The target was a putative 2-succinyl-6-hydroxy-2,4-cyclohexadiene-1-carboxylate synthase from Staphylococcaceae. Its site was a mostly helical surface mixing charged and hydrophobic side chains, and the binder was a 118-residue nanobody.

Target sequence: MTGIGSGLGGAFNILYIDLPGFGRTISTGSGYDMETLADSLKMILDELHLEKVVILGYSMGGRVALAFTIMHPRHVRTLILESASAGLKTASERIQRAAVDEERARKIISDYQAFLDEWEGMGLFQTQKTLSEESSSRQRKMRESQQPEEVADSLRKYGTGVQPSYWDKLPQLDMPVLLIAGGRDRKFVSINREMAERIPHATLEIVEGAGHNIHLESREKFGTIISEFLT

Starting nanobody: QVQLQESGGGLVQAGGSLRLSCAASGTSISNYYMGWYRQAPGKERELVAGITSDGNALYADSVKSRFTISRDNAKNTVYLQMNSLKPEDTAVYYCAAESIYLPDYDYWGQGTQVTVSS

Folding the sequences together gives this model.
Amino acid sequence: MTGIGSGLGGAFNILYIDLPGFGRTISTGSGYDMETLADSLKMILDELHLEKVVILGYSMGGRVALAFTIMHPRHVRTLILESASAGLKTASERIQRAAVDEERARKIISDYQAFLDEWEGMGLFQTQKTLSEESSSRQRKMRESQQPEEVADSLRKYGTGVQPSYWDKLPQLDMPVLLIAGGRDRKFVSINREMAERIPHATLEIVEGAGHNIHLESREKFGTIISEFLT
Amino acid sequence: QVQLQESGGGLVQAGGSLRLSCAASGTSISNYYMGWYRQAPGKERELVAGITSDGNALYADSVKSRFTISRDNAKNTVYLQMNSLKPEDTAVYYCAAESIYLPDYDYWGQGTQVTVSS
Repeated sequence: MTGIGSGLGGAFNILYIDLPGFGRTISTGSGYDMETLADSLKMILDELHLEKVVILGYSMGGRVALAFTIMHPRHVRTLILESASAGLKTASERIQRAAVDEERARKIISDYQAFLDEWEGMGLFQTQKTLSEESSSRQRKMRESQQPEEVADSLRKYGTGVQPSYWDKLPQLDMPVLLIAGGRDRKFVSINREMAERIPHATLEIVEGAGHNIHLESREKFGTIISEFLT
Repeated sequence: QVQLQESGGGLVQAGGSLRLSCAASGTSISNYYMGWYRQAPGKERELVAGITSDGNALYADSVKSRFTISRDNAKNTVYLQMNSLKPEDTAVYYCAAESIYLPDYDYWGQGTQVTVSS
């Protein structure tokens, strides 16, 4: 889910960032990275006359939301991060991740359906999630609707290995920040606990029983957490 | 539970060779990008070599032409052949695995010490 919308009875302007390929959609040039992406978002908000927004980012969109907030903090009333990270702390980690992401990008371009089959098989095995057949079908349909070239491009242009680390910038976040991680998503629980320690006004919510995609796996709890945080 | 176990470290004289092994359990490495990192005292952990699931290798400039990474998916093991060792290669060497299909899922071994004496 990508775009800008009003939420909570029209009390807030909410920017949602939750899909791969977002950068190609909002940038008009062929060369973009995390920083130029954040600047493009600012230009869009300026054109729409939106001075301050609540920004919500999921996973890759969470990294975009964090980058935007660090670069343009005066435009962000509240930051909400679902299963996100501040990037990779060392240059060596970033170099390795970029190499991994290039392999992913090639596989996505070569046979997107096969890539999705492997992704879903490993996800079910690794997390042991109790996903309904309905939820799994919705996830697959959303992934199938994405363009392989845009997904691959997002990995190459603003994937975790090619963006800057924002770990050292987290103490600069003066606005309220909500961090949400799924209890079965152990890596991201650990990441978000560490982020919460560095962010001055952080609230961390762990959704027990949820994996990486909390807004689909525990929709009602996710909505309640956000509503209570914003009101 | 995925586990990575390094072996093959030790003490060696400059100019010598060592072969490190990393055995994986709890998953098949065929779906993983595998890597070797090292950390010397007082330094950041740095990438030494990585290898894609289909065998394409990447090396740090400091070890290029002296080290060779390889993988044996049937044995669920990745190797680092280290030749022409120098005292500056002294470090704890770590094996790492990153899933090709599940972003942000990676695993690390406990490390093995390599010491190169002059």

Nothing was assayed: structures and binding effects alike were model predictions. Numbering is sequential along each chain and follows no antibody scheme. Each mutant was built on the baseline, the best binder so far.

E98D and S99G changed CDR3. Glu98 had formed salt bridges with target Arg97 and Arg104 and rested against Val100, while Ser99 had a backbone hydrogen bond to Arg104. The pair was predicted to leave the binder far less able to bind, and was dropped. No reliable pose emerged; a shorter side chain, a more flexible loop or both may have been responsible.

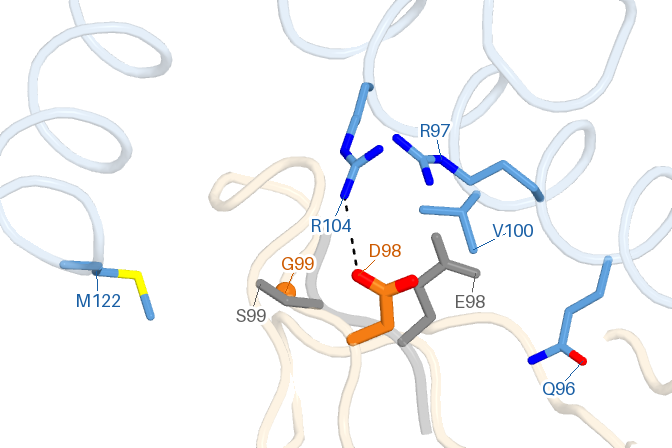
E98D and S99G near target Arg97, Val100 and Arg104, with old side chains gray, new ones orange and target residues blue. Only one of the repeated predictions is pictured each time, with dashes for its possible hydrogen bonds; the text follows the consensus of the predictions, so the two can differ.

Y32E, S53G and D54P altered CDR1 and CDR2. Tyr32 had grazed target Met122, Ser53 had hydrogen-bonded to target Glu103, and Asp54 had sat near that same acid. With these in place, the modelled binder fell far short of the baseline. It could not be placed confidently, so any relief of charge repulsion was presumably outweighed, perhaps by losing the serine hydroxyl or distorting CDR2.

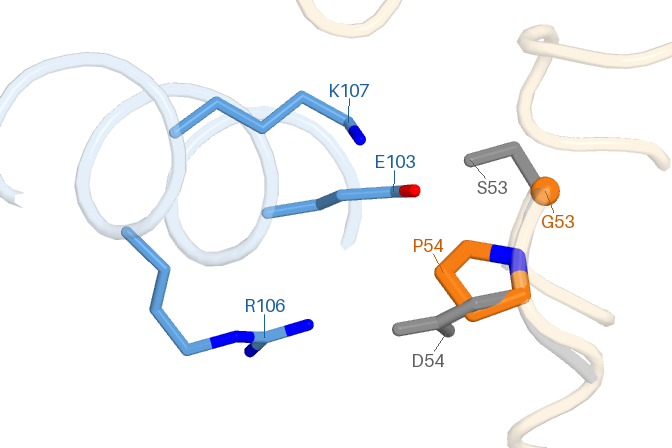
D54P and S53G, overlaid on the earlier pose, near target Glu103, Arg106 and Lys107.

S99G was next paired with I100L. Both original residues had backbone hydrogen bonds to target Arg104, and Ile100 also lay against target Glu103 and Lys107. The expected effect on affinity was strongly detrimental. The binding mode was uncertain. Glycine was again a suspect, though it was not tested alone.

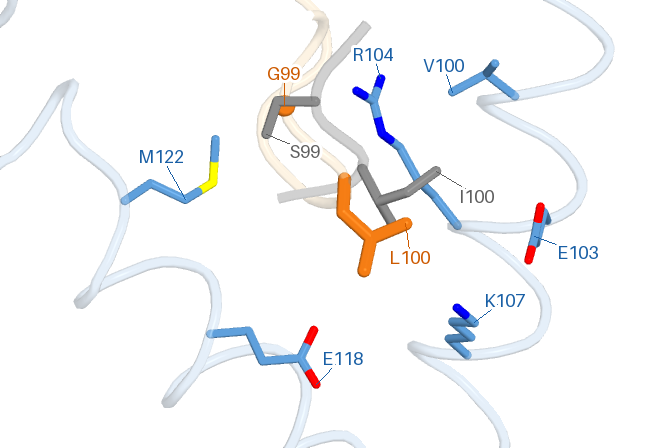
I100L and S99G near target Glu103, Arg104 and Lys107.

G26L and L102M replaced Gly26 in CDR1, which had no persistent contact, and Leu102 in CDR3, which touched target Trp119, Met122 and Gly123. In a word, the prediction was worse. Met102 traded target Trp119 for Leu124, and binder Tyr101 left target Lys107. New contacts elsewhere, including a salt bridge from Asp54 to target Arg106, apparently did not compensate.

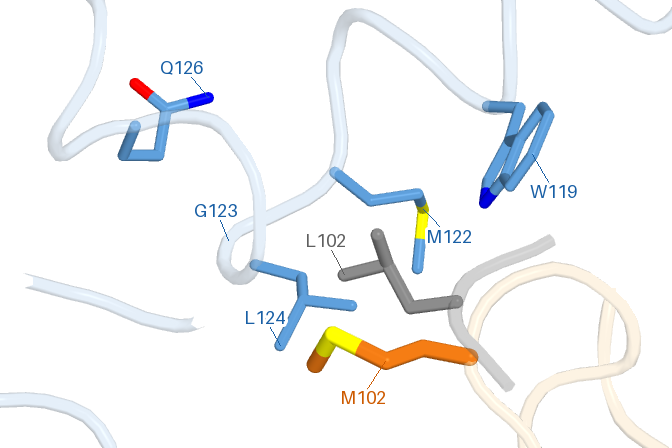
L102M near target Trp119, Met122, Gly123 and Leu124.

Y101D, L102Y and P103D rewrote the middle of CDR3. On the target, Tyr101 had contacted Lys107, Phe115, Glu118 and Met122, beside the patch under binder Leu102, while Pro103 had leaned on target Arg104. This mutant was predicted to be much less able to bind. No dependable pose was found, possibly because two carboxylates were poor substitutes for rings that packed against the target.

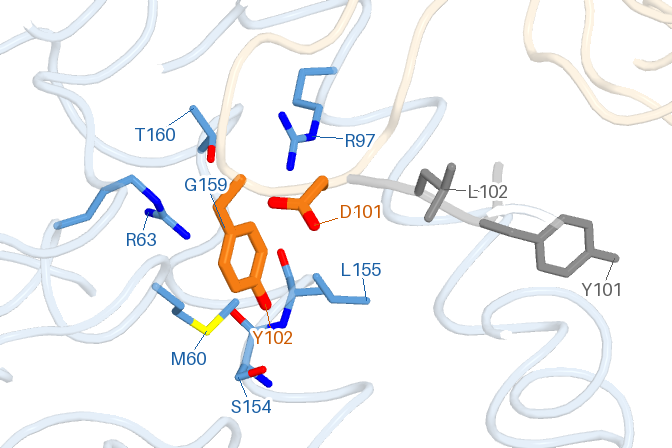
L102Y and Y101D, overlaid on the earlier pose, with target Met60, Arg63, Arg97 and Leu155.

Y33F and T52S each removed a small group. Tyr33 in CDR1 had covered target Gln96, Ala99 and Val100, and Thr52 in CDR2 had pressed against target Glu103. With both in place, the binder was predicted to outbind the baseline, and replaced it. Phe33 kept the same partners, suggesting that the hydroxyl was dispensable, while Ser52 only brushed target Glu103 and Arg106. The contacts did not explain the gain.

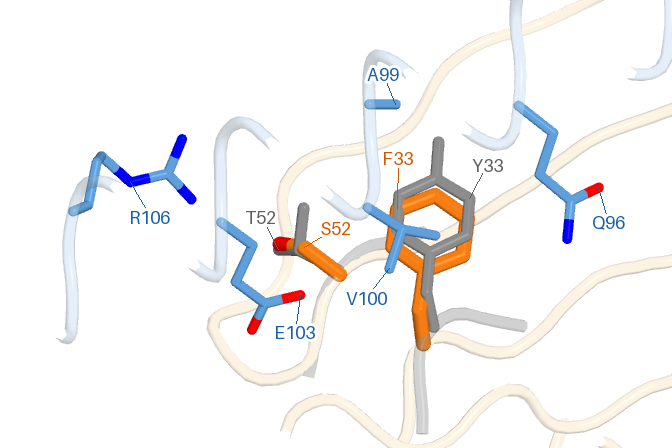
Y33F and T52S near target Gln96, Ala99, Val100 and Glu103.

L58K and D104V came next. Leu58 in CDR2 had skimmed target Ala99, while Asp104 in CDR3 had a salt bridge to target Arg97 and lay against Phe188. The computed effect on affinity was severely detrimental. Lys58 made only glancing contacts. Val104 touched target Phe188 and His212 but could not pair with the arginine, a likely cost. Framework Tyr37 also lost its hydrogen bond to target Gln96.

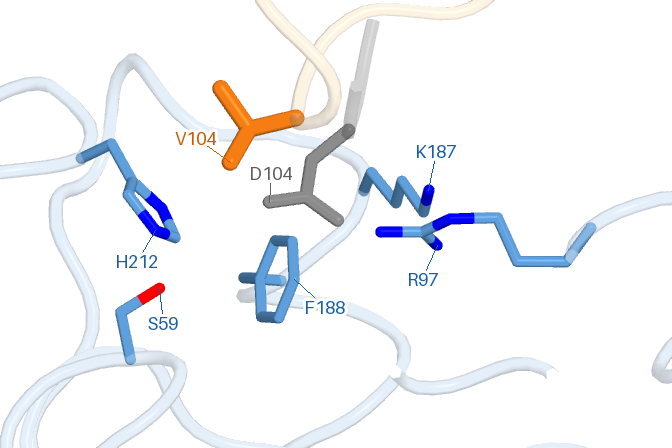
D104V near target Arg97, Phe188 and His212.

E98Y and Y107N changed opposite ends of CDR3. In this baseline, Glu98 touched target Val100 and paired with Arg104, whereas Tyr107 had no lasting contact. The prediction, in a word, was better, and both mutations were kept. Tyr98 lay on target Gln96 and Val100, Asn107 stayed uninvolved, and binder Tyr105 gained a hydrogen bond to target Asp185. Aromatic packing along the helix may have repaid the lost salt bridge, though neither mutation was isolated.

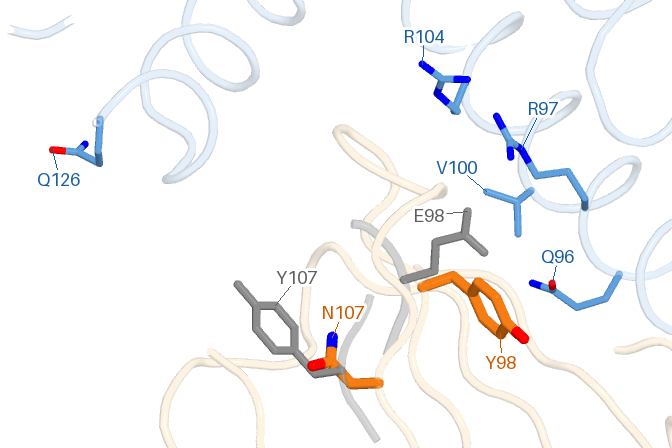
E98Y and Y107N with target Gln96, Arg97, Val100 and Arg104.

L58K returned alongside S99W and L102F. Leu58 had lightly touched target Ala99, Ser99 had grazed target Val100 and Met122, and Leu102 had rested on that methionine. The mutant was predicted to be better able to bind and became the baseline. Trp99 settled against target Glu118 and Met122, Phe102 reached target Leu124 and His212, and backbone hydrogen bonds joined binder Ala49 and Tyr101 to target Gln96 and Arg104, respectively. Lys58 had no stable contact, so the larger rings plausibly helped by covering more surface. Tolerance of lysine here also pointed to D104V as the earlier liability.

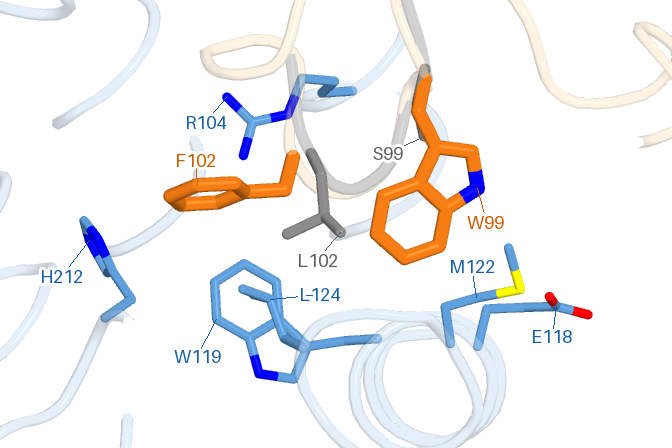
L102F and S99W near target Glu118, Met122, Leu124 and His212.

F33I and P103A removed two rings: Phe33 from target Gln96, Ala99 and Val100, and Pro103 from target Arg97, Val100 and Arg104. With these in place, the binder was expected to underperform the baseline by a wide margin. No convincing pose remained. Reduced packing around target Val100 or a looser CDR3 could have accounted for it.

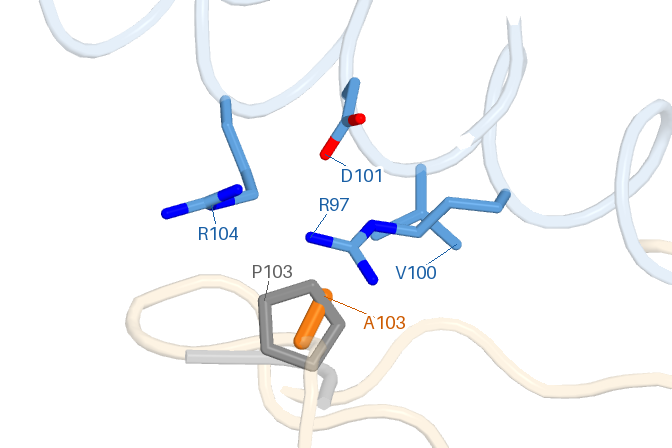
P103A near target Arg97, Val100 and Arg104.

G35I and Y98H replaced Gly35 in CDR1, which just reached target Gln96, and Tyr98, which covered target Gln96 and Val100. The predicted effect on affinity was highly detrimental. Both new residues touched Gln96, but His98 missed Val100, and framework Tyr37 and Leu47 lost contacts with target Ser92. Added bulk at position 35 may have wedged the framework away.

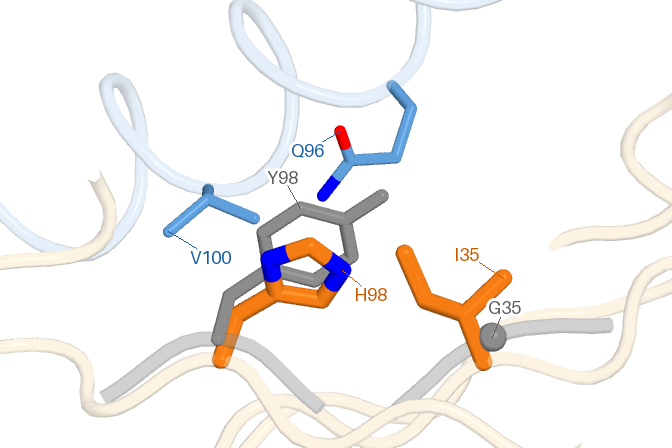
Y98H and G35I near target Gln96 and Val100.

N31S, S53N and Y98F spanned all three CDRs. Asn31 had brushed target Glu118, Ser53 had hydrogen-bonded to target Glu103, and Tyr98 had lain on target Gln96 and Val100. In short, the prediction was far worse. Phe98 kept its partners, but Ser31 made no regular contact, Asn53 lost the hydrogen bonds, and several framework contacts disappeared. Asparagine may have fitted poorly beside Glu103, although the missing tyrosine hydroxyl could also have mattered.

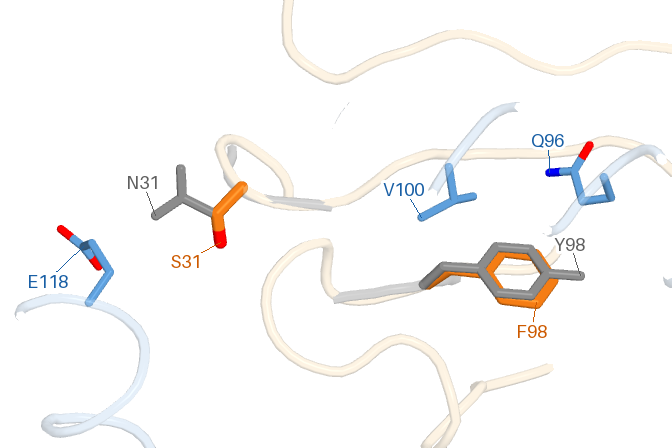
Y98F and N31S with target Gln96, Val100 and Glu118.

F33L and Y98W replaced two rings that shared target Gln96 and Val100, with Phe33 also on target Ala99. They were predicted to leave the binder far less able to bind. Trp98 retained both partners, but Leu33 lost Gln96, and framework packing on target Ser92, Ile95 and Gln96 diminished. This suggested that shape mattered here beyond hydrophobicity alone.

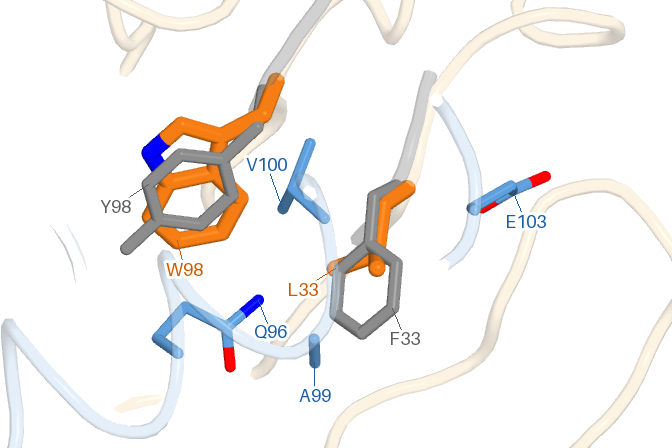
F33L and Y98W near target Gln96, Ala99 and Val100.

F33Y, W99S and F102L restored three starting residues. Phe33 had contacted target Gln96, Ala99 and Val100; Trp99, target Glu118 and Met122; and Phe102, target Leu124 and His212. With the reversions in place, the modelled binder underperformed the baseline. Tyr33 kept its contacts, but Ser99 hardly reached the target, Leu102 retreated to Met122, and the backbone hydrogen bonds of binder Ala49 and Tyr101 vanished. This supported a contribution from the two CDR3 rings without separating them.

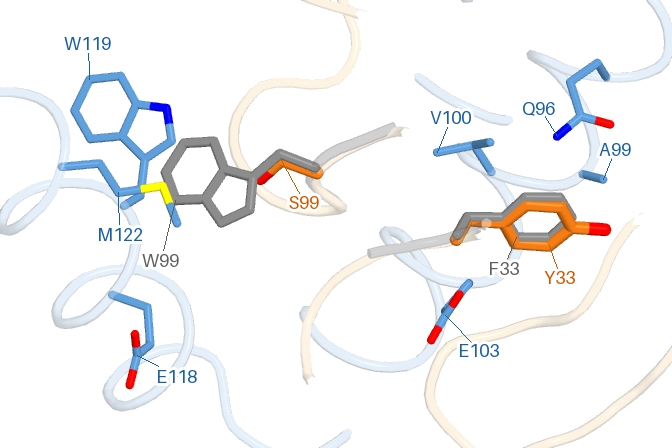
F33Y and W99S near target Gln96, Val100, Glu118 and Met122.

The best design carried Y33F, T52S, L58K, E98Y, S99W, L102F and Y107N. It was predicted to bind far better than the starting nanobody, with a confidently modelled interface.

Final sequence: QVQLQESGGGLVQAGGSLRLSCAASGTSISNYFMGWYRQAPGKERELVAGISSDGNAKYADSVKSRFTISRDNAKNTVYLQMNSLKPEDTAVYYCAAYWIYFPDYDNWGQGTQVTVSS

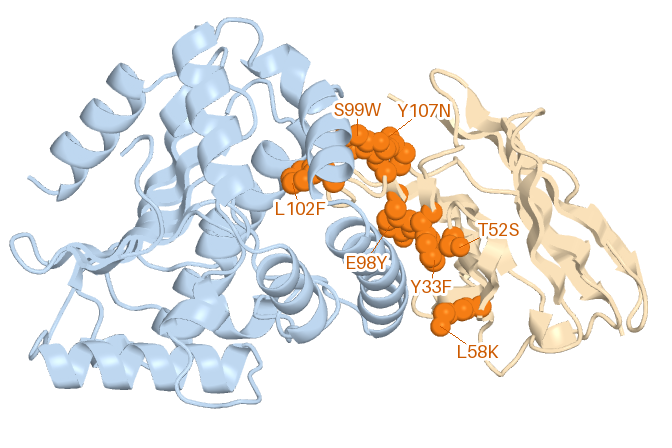
The final complex, with the target pale blue, the binder pale orange and side chains that differ from the start as orange spheres.

Overall, the predictions favored a binder that laid Phe33 and Tyr98 over target Gln96 and Val100, with framework Tyr37 and Leu47 against target Ser92. In CDR3, they favored aromatic Trp99, Tyr101 and Phe102 across the target surface from Phe115 to Leu124, flanked by nonpolar Ile100 and Pro103 at target Arg104. The preferred polar anchors were a small hydroxyl residue, Ser53, at target Glu103, and acidic Asp104 and Asp106 at target Arg97 and Lys187, though Asp106 was never varied. Mutations were always tested in groups, so the warnings were tentative: avoid glycine at 99, bulk at 35, acids at 101 and 103, aliphatic replacements at 33, and loss of Ser53 or Asp104.